How can a small helical protein grip a surface where oily aromatic rings on loops lie alongside a helix bearing hydroxyl groups and positive charges? That is the problem posed by this site on carboxymuconolactone decarboxylase from Nocardia.

Target sequence: MEARFKLFGNTVTTSFVKRLTMASKVVDESTLPEATYELVKIRASQINGCGYCTDMHTKDAAHAGESTVRINLVAAWREATVFTEPERAALALTEEATRLADGGHVSESTWEQIRKHYDDDQIGALLAAIAMINAWNRLNAIARTPAGDYVPGQWA

Starting minibinder, 68 residues: MTEEDMEDLFRMLKRALRRGGRAFRRFRRSLLSRVQDDEDLVRLYKFIKEQGSEYEDAFDRFLYNMYM

Predicted starting complex, target first:
Amino acid sequence: MEARFKLFGNTVTTSFVKRLTMASKVVDESTLPEATYELVKIRASQINGCGYCTDMHTKDAAHAGESTVRINLVAAWREATVFTEPERAALALTEEATRLADGGHVSESTWEQIRKHYDDDQIGALLAAIAMINAWNRLNAIARTPAGDYVPGQWA
Amino acid sequence: MTEEDMEDLFRMLKRALRRGGRAFRRFRRSLLSRVQDDEDLVRLYKFIKEQGSEYEDAFDRFLYNMYM
């Protein structure tokens, strides 16, 4: 399977993705826990059906020490016993904000849990994280970037 | 970006693919020092694509790692 469009073979998409990467640094520099950021990226990528992003972020999470059971249960987190209440709030927010077209907006109960567990700077990071991963999901899903061959740290 | 720059960067990419590690960091540093704008990067991409699909695939994955 080959991508239908090469993001780095075109000036517009190259310029866009470089700026998107710079914008993503705000999350990396925030106090949002790295494990939570990876869960957000995995869940949005699963919902949007982005194979490349799912491949990358599940492997990056594992490389950083995330357990197989937590990675495999992200899609079914409501029934899982392995996520903290803050993590469950972040996953709920991610689902609702990724599925805007399919239903209601972010519910008041989800927002209350977010306010309970995260300070304003962490909430800002969650908003940025969700917006960013959804943008990457769209780029790669439209381009049909192949999944399966990602290797964490290969270029370090 | 000159054709000589692209040929040199391609040689460095090939070395990095064989050796890994430090060779990739050297390639990354040299790439960033020679690429002045996005048009340079796309021109280099197309040059590497002409060298073979395995090199295009490797460079594409490298760029994804650098920017994703």
């Amino acid at each position: 399977m080959e991508a239908r469009f090469k993001l780095f073979g075109n000036t517009v998409t190259t310029s866009f993705v470089k700026r998107l990467t710079m914008a993503s640094k705000v999350v990396d520099e925030s106090t949002l826990p790295e494990a939570t950021y990876e869960l957000v990226k995995i869940r949005a990528s699963q919902i949007n059906g982005c194979g490349y992003c799912t491949d990358m972020h599940t492997k990056d999470a594992a490389h950083a020490g995330e357990s197989t059971v937590r990675i495999n249960l992200v899609a079914a987190w409501r029934e899982a016993t392995v996520f903290t209440e803050p993590e469950r709030a972040a996953l709920a927010l991610t689902e609702e904000a990724t599925r805007l077209a399919d239903g209601g907006h972010v519910s008041e109960s989800t927002w209350e849990q977010i306010r309970k567990h995260y300070d304003d700077d962490q909430i800002g990071a969650l908003l940025a994280a969700i917006a960013m991963i959804n943008a990457w999901n769209r780029l790669n899903a439209i381009a049909r970037t192949p999944a399966g061959d990602y290797v964490p740290g290969q270029w370090a | 970006m000159t054709e000589e720059d692209m040929e040199d960067l391609f040689r460095m990419l090939k070395r990095a693919l064989r050796r890994g590690g430090r060779a990739f960091r050297r390639f990354r540093r040299s790439l960033l020092s020679r690429v002045q704008d996005d048009e340079d990067l796309v021109r280099l991409y197309k040059f590497i694509k002409e060298q073979g699909s395995e090199y295009e695939d490797a460079f594409d994955r490298f760029l994804y790692n650098m920017y994703m």

Nothing here is measured: the structures are computed, and every outcome is inferred from them. Each candidate adds binder mutations to the reference, the best design so far, and is compared with it.

## Candidate 1

What happens with R25W in helix 2 and Y45S in helix 3?

Prediction: The candidate ranks lower. Binder R25 rests against target A156, while binder Y45 covers target F8 and G9. Serine probably leaves that patch bare, but the model cannot place this variant reliably.

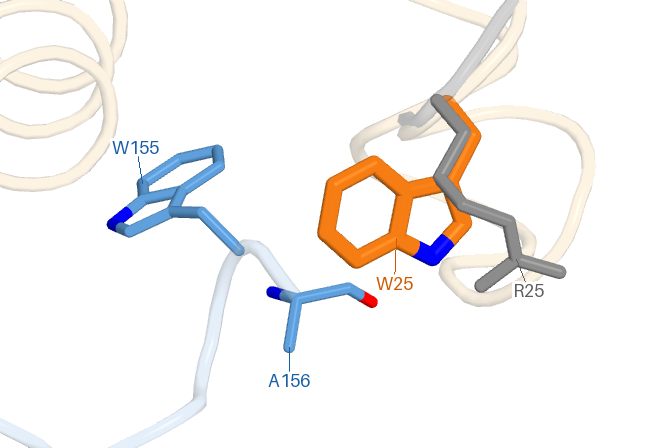
R25W, overlaid on the reference pose near target W155 and A156, with the old side chain gray, the new one orange and target residues blue. In every panel, a dashed line is a polar contact in that particular model; the discussion ignores those that don't recur across predictions.

## Candidate 2

How does replacing two tyrosines, through Y45Q and Y64M, affect the design?

Prediction: The calculation disfavors it. In helix 4, Y64 contacts target L7, F8, Y52 and T145 and hydrogen-bonds to N140 and T145. Methionine lacks its ring and hydroxyl, and glutamine removes the ring at 45. Either loss may matter, though the new pose is uncertain.

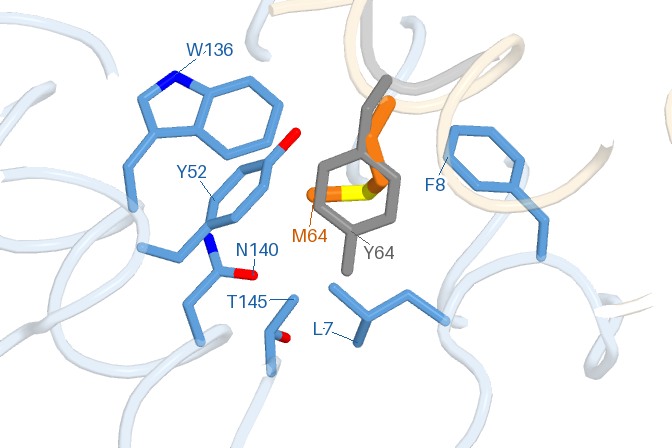
Y64M among target L7, F8, Y52, N140 and T145.

## Candidate 3

What follows from D38Q in helix 3 with R61W in helix 4?

Prediction: This pair falls far behind, without a dependable pose. Binder D38 forms salt bridges with target K18 and R19 and a hydrogen bond to S15. Neutral glutamine cannot supply that charge pairing, and tryptophan may crowd target W155, which R61 only grazes.

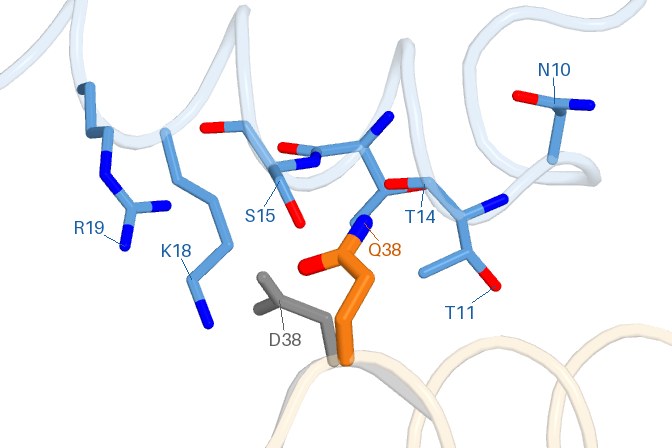
D38Q, overlaid on the reference pose beside target S15, K18 and R19.

## Candidate 4

How do Y64S and Y67E fare in helix 4?

Prediction: They are expected to impair binding. Both tyrosines lie against target F8, and Y67 also meets target K18 and makes a backbone hydrogen bond with T21. No trustworthy arrangement emerges, but small or charged replacements plausibly cover F8 poorly.

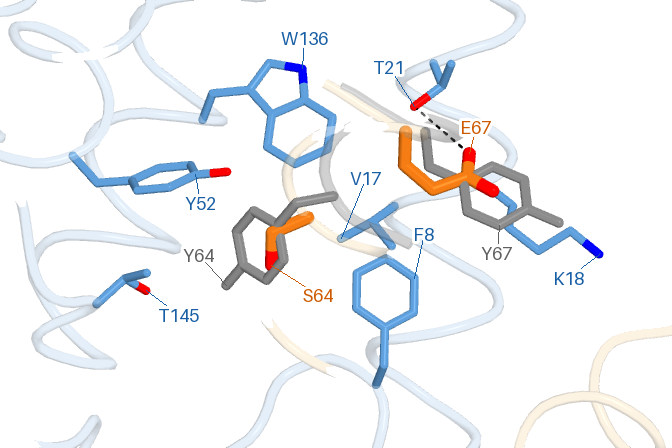
Y67E and Y64S near target F8, K18, T21 and Y52.

## Candidate 5

Where does F24M with Y45N rank?

Prediction: It ranks below the starting design, which remains the reference. The mutations remove rings that face target W155 and F8, respectively, and the docking becomes uncertain. Every Y45 replacement has accompanied a decline, though always with a second mutation.

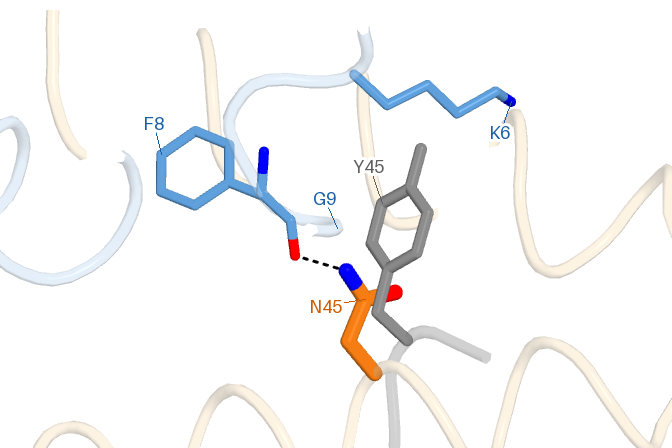
Y45N beside target K6, F8 and G9.

## Candidate 6

What is the effect of L41I and Y64R?

Prediction: The candidate comes out ahead and becomes the reference. In helix 3, L41 hardly reaches target T14, whereas isoleucine sits against both T14 and K18. Binder R64 keeps contact with target F8, Y52 and T145 but loses tyrosine's hydrogen bonds. Closer packing at 41 may explain the gain, although neither mutation is tested alone.

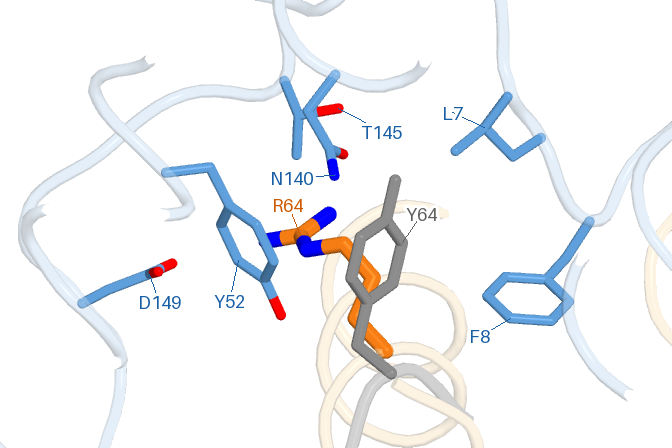
Y64R among target F8, Y52, N140 and T145.

## Candidate 7

What does M68Q do at the binder's tail?

Prediction: The ranking is essentially unchanged, so the reference stays. Methionine touches target F8, V17, Y52 and W136, while glutamine settles against M56. The contacts do not explain why giving up that hydrophobic packing costs so little.

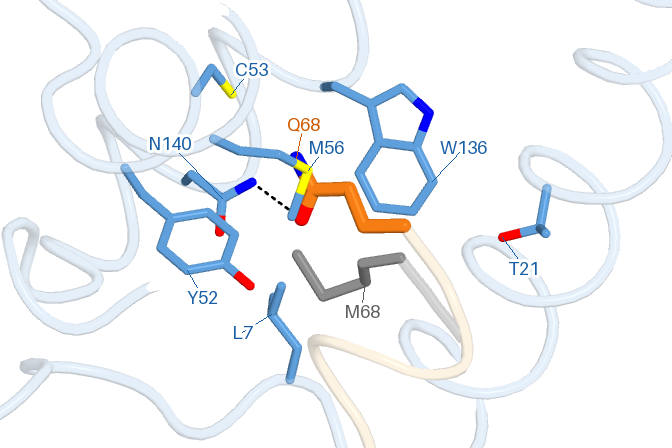
M68Q near target Y52, M56 and W136.

## Candidate 8

What comes of moving a lysine, through K49A and S53K?

Prediction: The calculation favors the pair, and both carry forward. Position 49 has no consistent target contact before or after. In helix 4, K53 gains a salt bridge to target E2 where serine had no steady partner, an attraction that may outweigh repulsion from target K6.

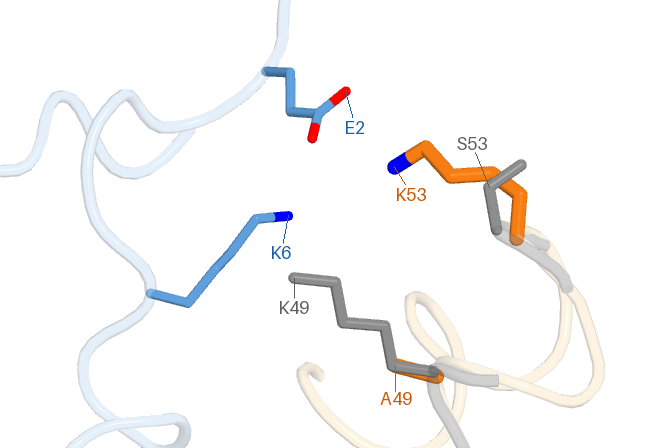
S53K and K49A, with target E2 and K6.

## Candidate 9

How does the design respond to D38T and K53L?

Prediction: It is less likely to bind, by the model. Threonine hydrogen-bonds to target S15 and K18 but forfeits the salt bridges to K18 and R19. Leucine gives up the bridge to target E2. Lost charge pairing is the likely cost.

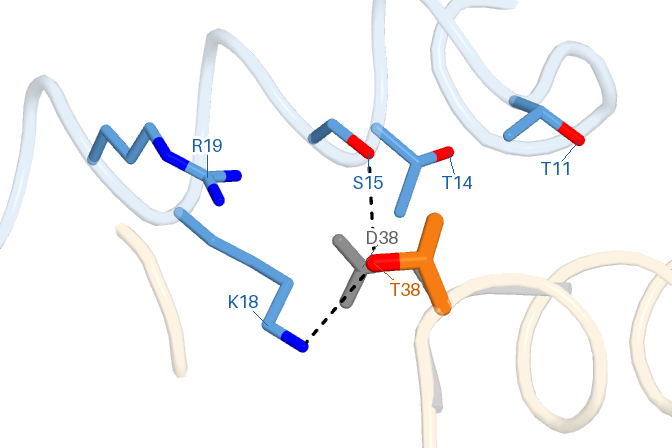
D38T facing target S15, K18 and R19.

## Candidate 10

What if M68Q comes with N65S?

Prediction: Together they rank higher, giving a new reference. Serine preserves asparagine's contact with target W155, and Q68 lies against target Y52, M56 and W136. Elsewhere, hydrogen bonds appear from binder R28 to the W155 backbone and from binder R64 to target N140. Since M68Q alone was neutral earlier, the gain may reflect N65S or the combination.

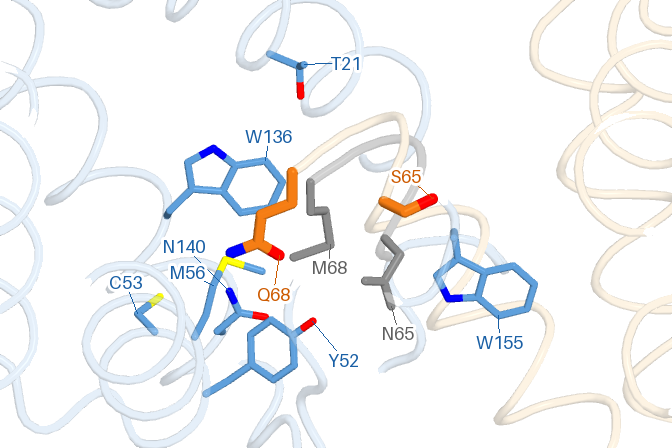
M68Q and N65S with target Y52, M56, W136 and W155.

## Candidate 11

What does shortening a helix 4 side chain through R61S do?

Prediction: It improves modelled binding and is kept. Arginine in the current reference leans on target W155. Serine retains that contact and adds hydrogen bonds to target Q154 and W155, suggesting that a short hydroxyl-bearing side chain suits the close approach of this loop.

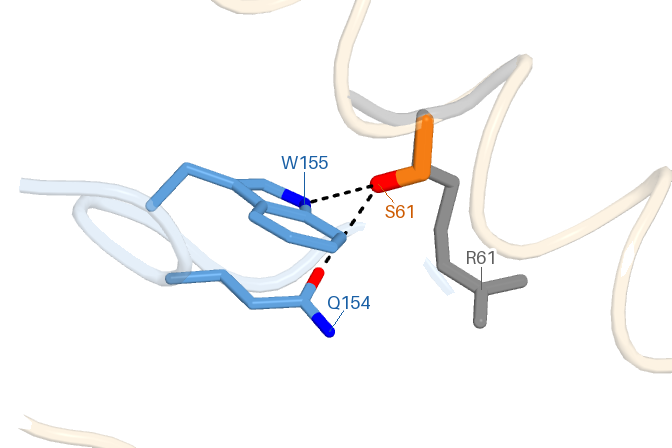
R61S beside target Q154 and W155.

## Candidate 12

How do E39D and Q68L compare with the reference?

Prediction: They come out behind. In helix 3, aspartate trades glutamate's packing against target T11 for a hydrogen bond. Leucine keeps target M56 and W136 but loses Y52. That loss may contribute, although new contacts elsewhere blur the explanation.

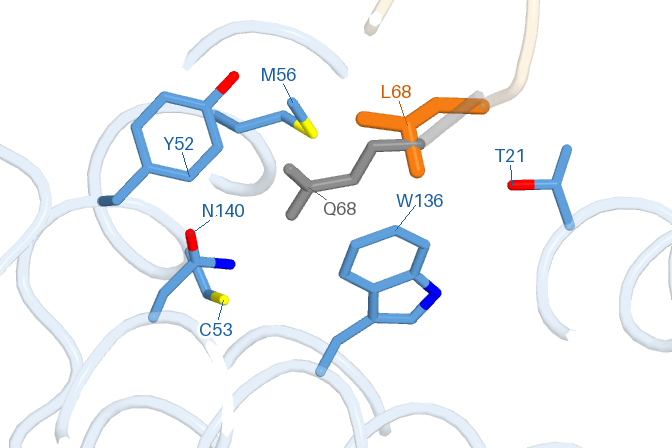
Q68L near target Y52, M56 and W136.

## Candidate 13

What results from adding tyrosines through D38Y and L63Y?

Prediction: The calculation strongly disfavors this candidate and finds no reliable placement. Binder position 38 loses the charge that pairs with target K18 and R19. At 63, a bulkier ring may fit poorly where leucine meets target F8.

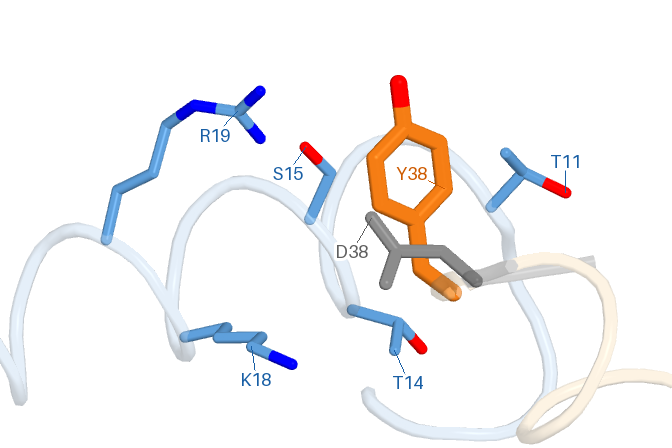
D38Y facing target S15, K18 and R19.

## Candidate 14

Where do R34I and R64H leave the design?

Prediction: It ranks far lower. Position 34, in helix 2, makes no lasting target contact either way. Histidine still touches target F8 and Y52 but lacks the hydrogen bonds that R64 now makes to target N140 and T145. Its shorter reach is a plausible cause, though R34I could affect the binder's own fold.

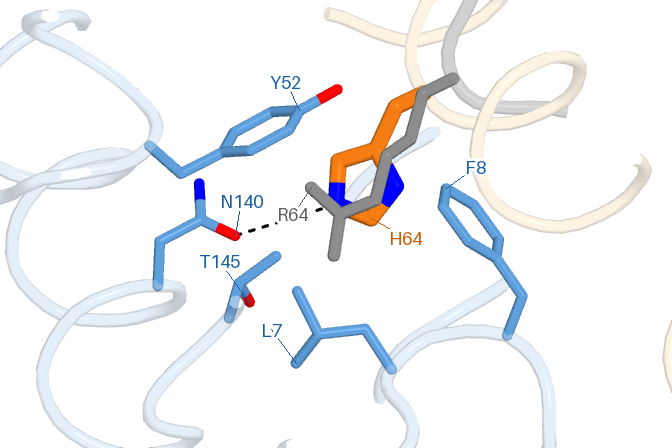
R64H among target F8, Y52, N140 and T145.

## Candidate 15

What do V42I and A58P bring?

Prediction: Binding becomes much less likely in the model, and the pose is unresolved. Binder V42 fits against target G9, N10 and T11, where extra bulk may be awkward. Binder A58 only brushes target W155, but proline lacks a backbone hydrogen-bond donor and could distort helix 4.

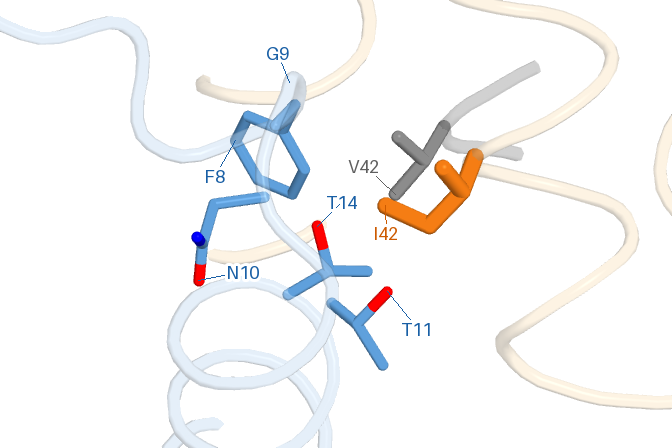
V42I beside target G9, N10 and T11.

## Candidate 16

How does F24T fare by itself?

Prediction: It comes out ahead and joins the reference. Threonine touches target W155 as phenylalanine did, and L17 in binder helix 1 now reaches that tryptophan too. The smaller side chain may let W155 settle between the helices.

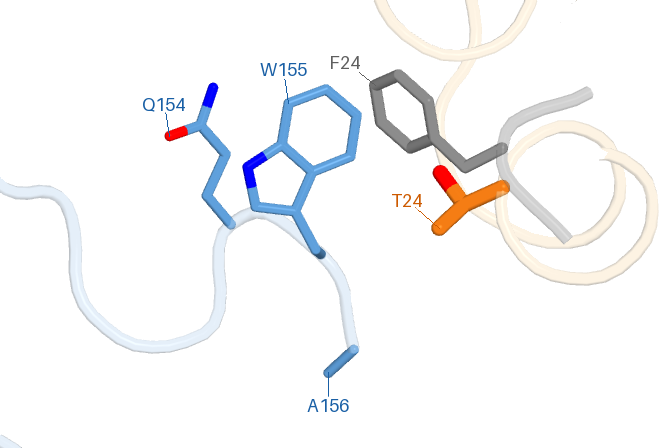
F24T near target Q154, W155 and A156.

## Candidate 17

What happens when D38T is paired with I41K?

Prediction: Computed binding is sharply impaired. Threonine loses the salt bridges to target K18 and R19 and the hydrogen bond to S15. Lysine replaces isoleucine's packing on target T14 and K18 with a positive charge near K18, probably turning local attraction into repulsion.

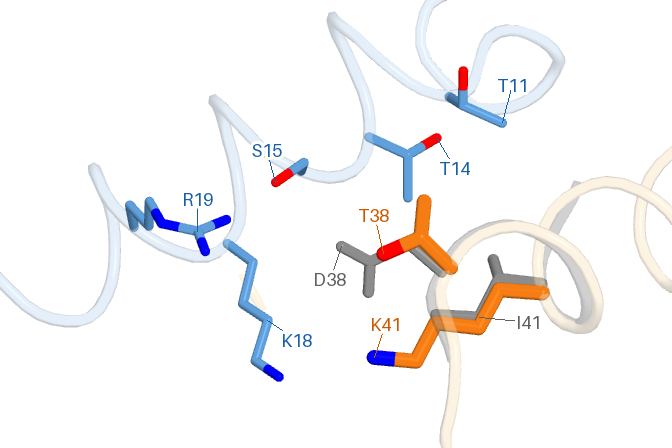
D38T and I41K facing target T14, S15, K18 and R19.

## Candidate 18

What about S65A and M66L, late in helix 4?

Prediction: The pair ranks lower. Alanine still meets target W155, while leucine loses methionine's faint contact with target T21. The cost may be indirect: binder S61 loses its hydrogen bond to target Q154, and binder Q68 leaves target Y52.

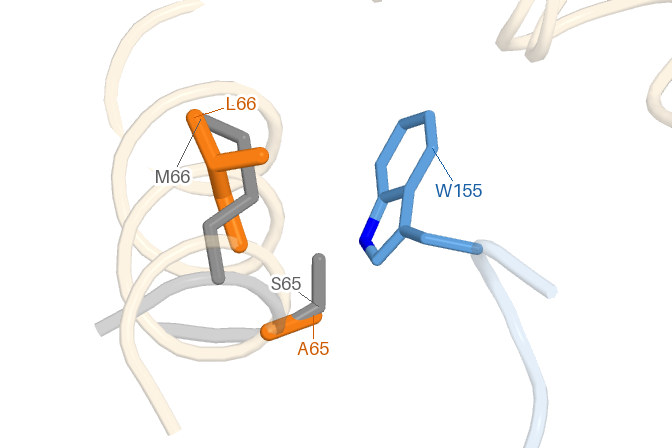
S65A and M66L, with target W155.

## Candidate 19

How do R28P and F62K affect the ranking?

Prediction: The candidate drops far behind. Proline removes R28's hydrogen bond to the backbone of target W155, and lysine scarcely reaches the tryptophan that F62 pressed against. Binder L13, L17 and T24 also lose W155, suggesting that the pocket around it is disrupted.

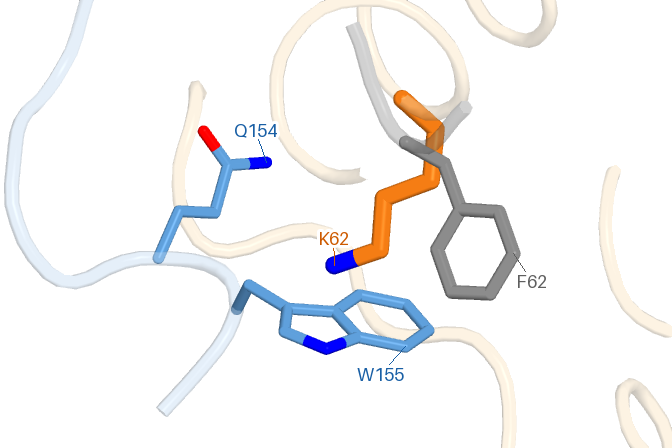
F62K beside target Q154 and W155.

## What the target wants

The best design is candidate 16, which ranks far above the start in the prediction. It carries F24T, L41I, K49A, S53K, R61S, Y64R, N65S and M68Q.

Final sequence: MTEEDMEDLFRMLKRALRRGGRATRRFRRSLLSRVQDDEDIVRLYKFIAEQGKEYEDAFDSFLRSMYQ

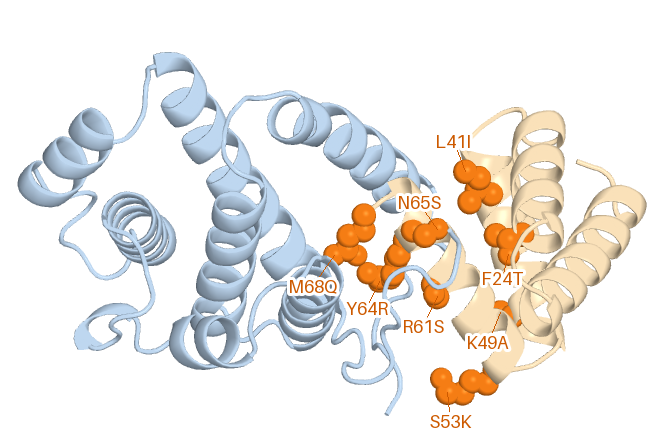
The final complex, with the target pale blue, the binder pale orange and side chains that differ from the start as orange spheres.

The predictions favor a pocket for target W155, with hydrophobic walls from binder L13, L17 and F62, small side chains at 24, 58, 61 and 65, and hydrogen bonds from R28 and S61. They also favor complementary charges: binder D38 opposite target K18 and R19, and binder K53 opposite target E2.

Binder I41 and V42 supply compact, branched packing, while Y45, L63 and Y67 cover target F8. At binder 64, the model prefers a long side chain that both packs and hydrogen-bonds, and glutamine at 68 works alongside S65.

The calculation disfavors candidates that neutralize 38, put a positive charge at 41 or 62, strip the rings from 45 or 67, or introduce proline into a helix. These warnings all come from paired mutations, so each position's share remains an inference.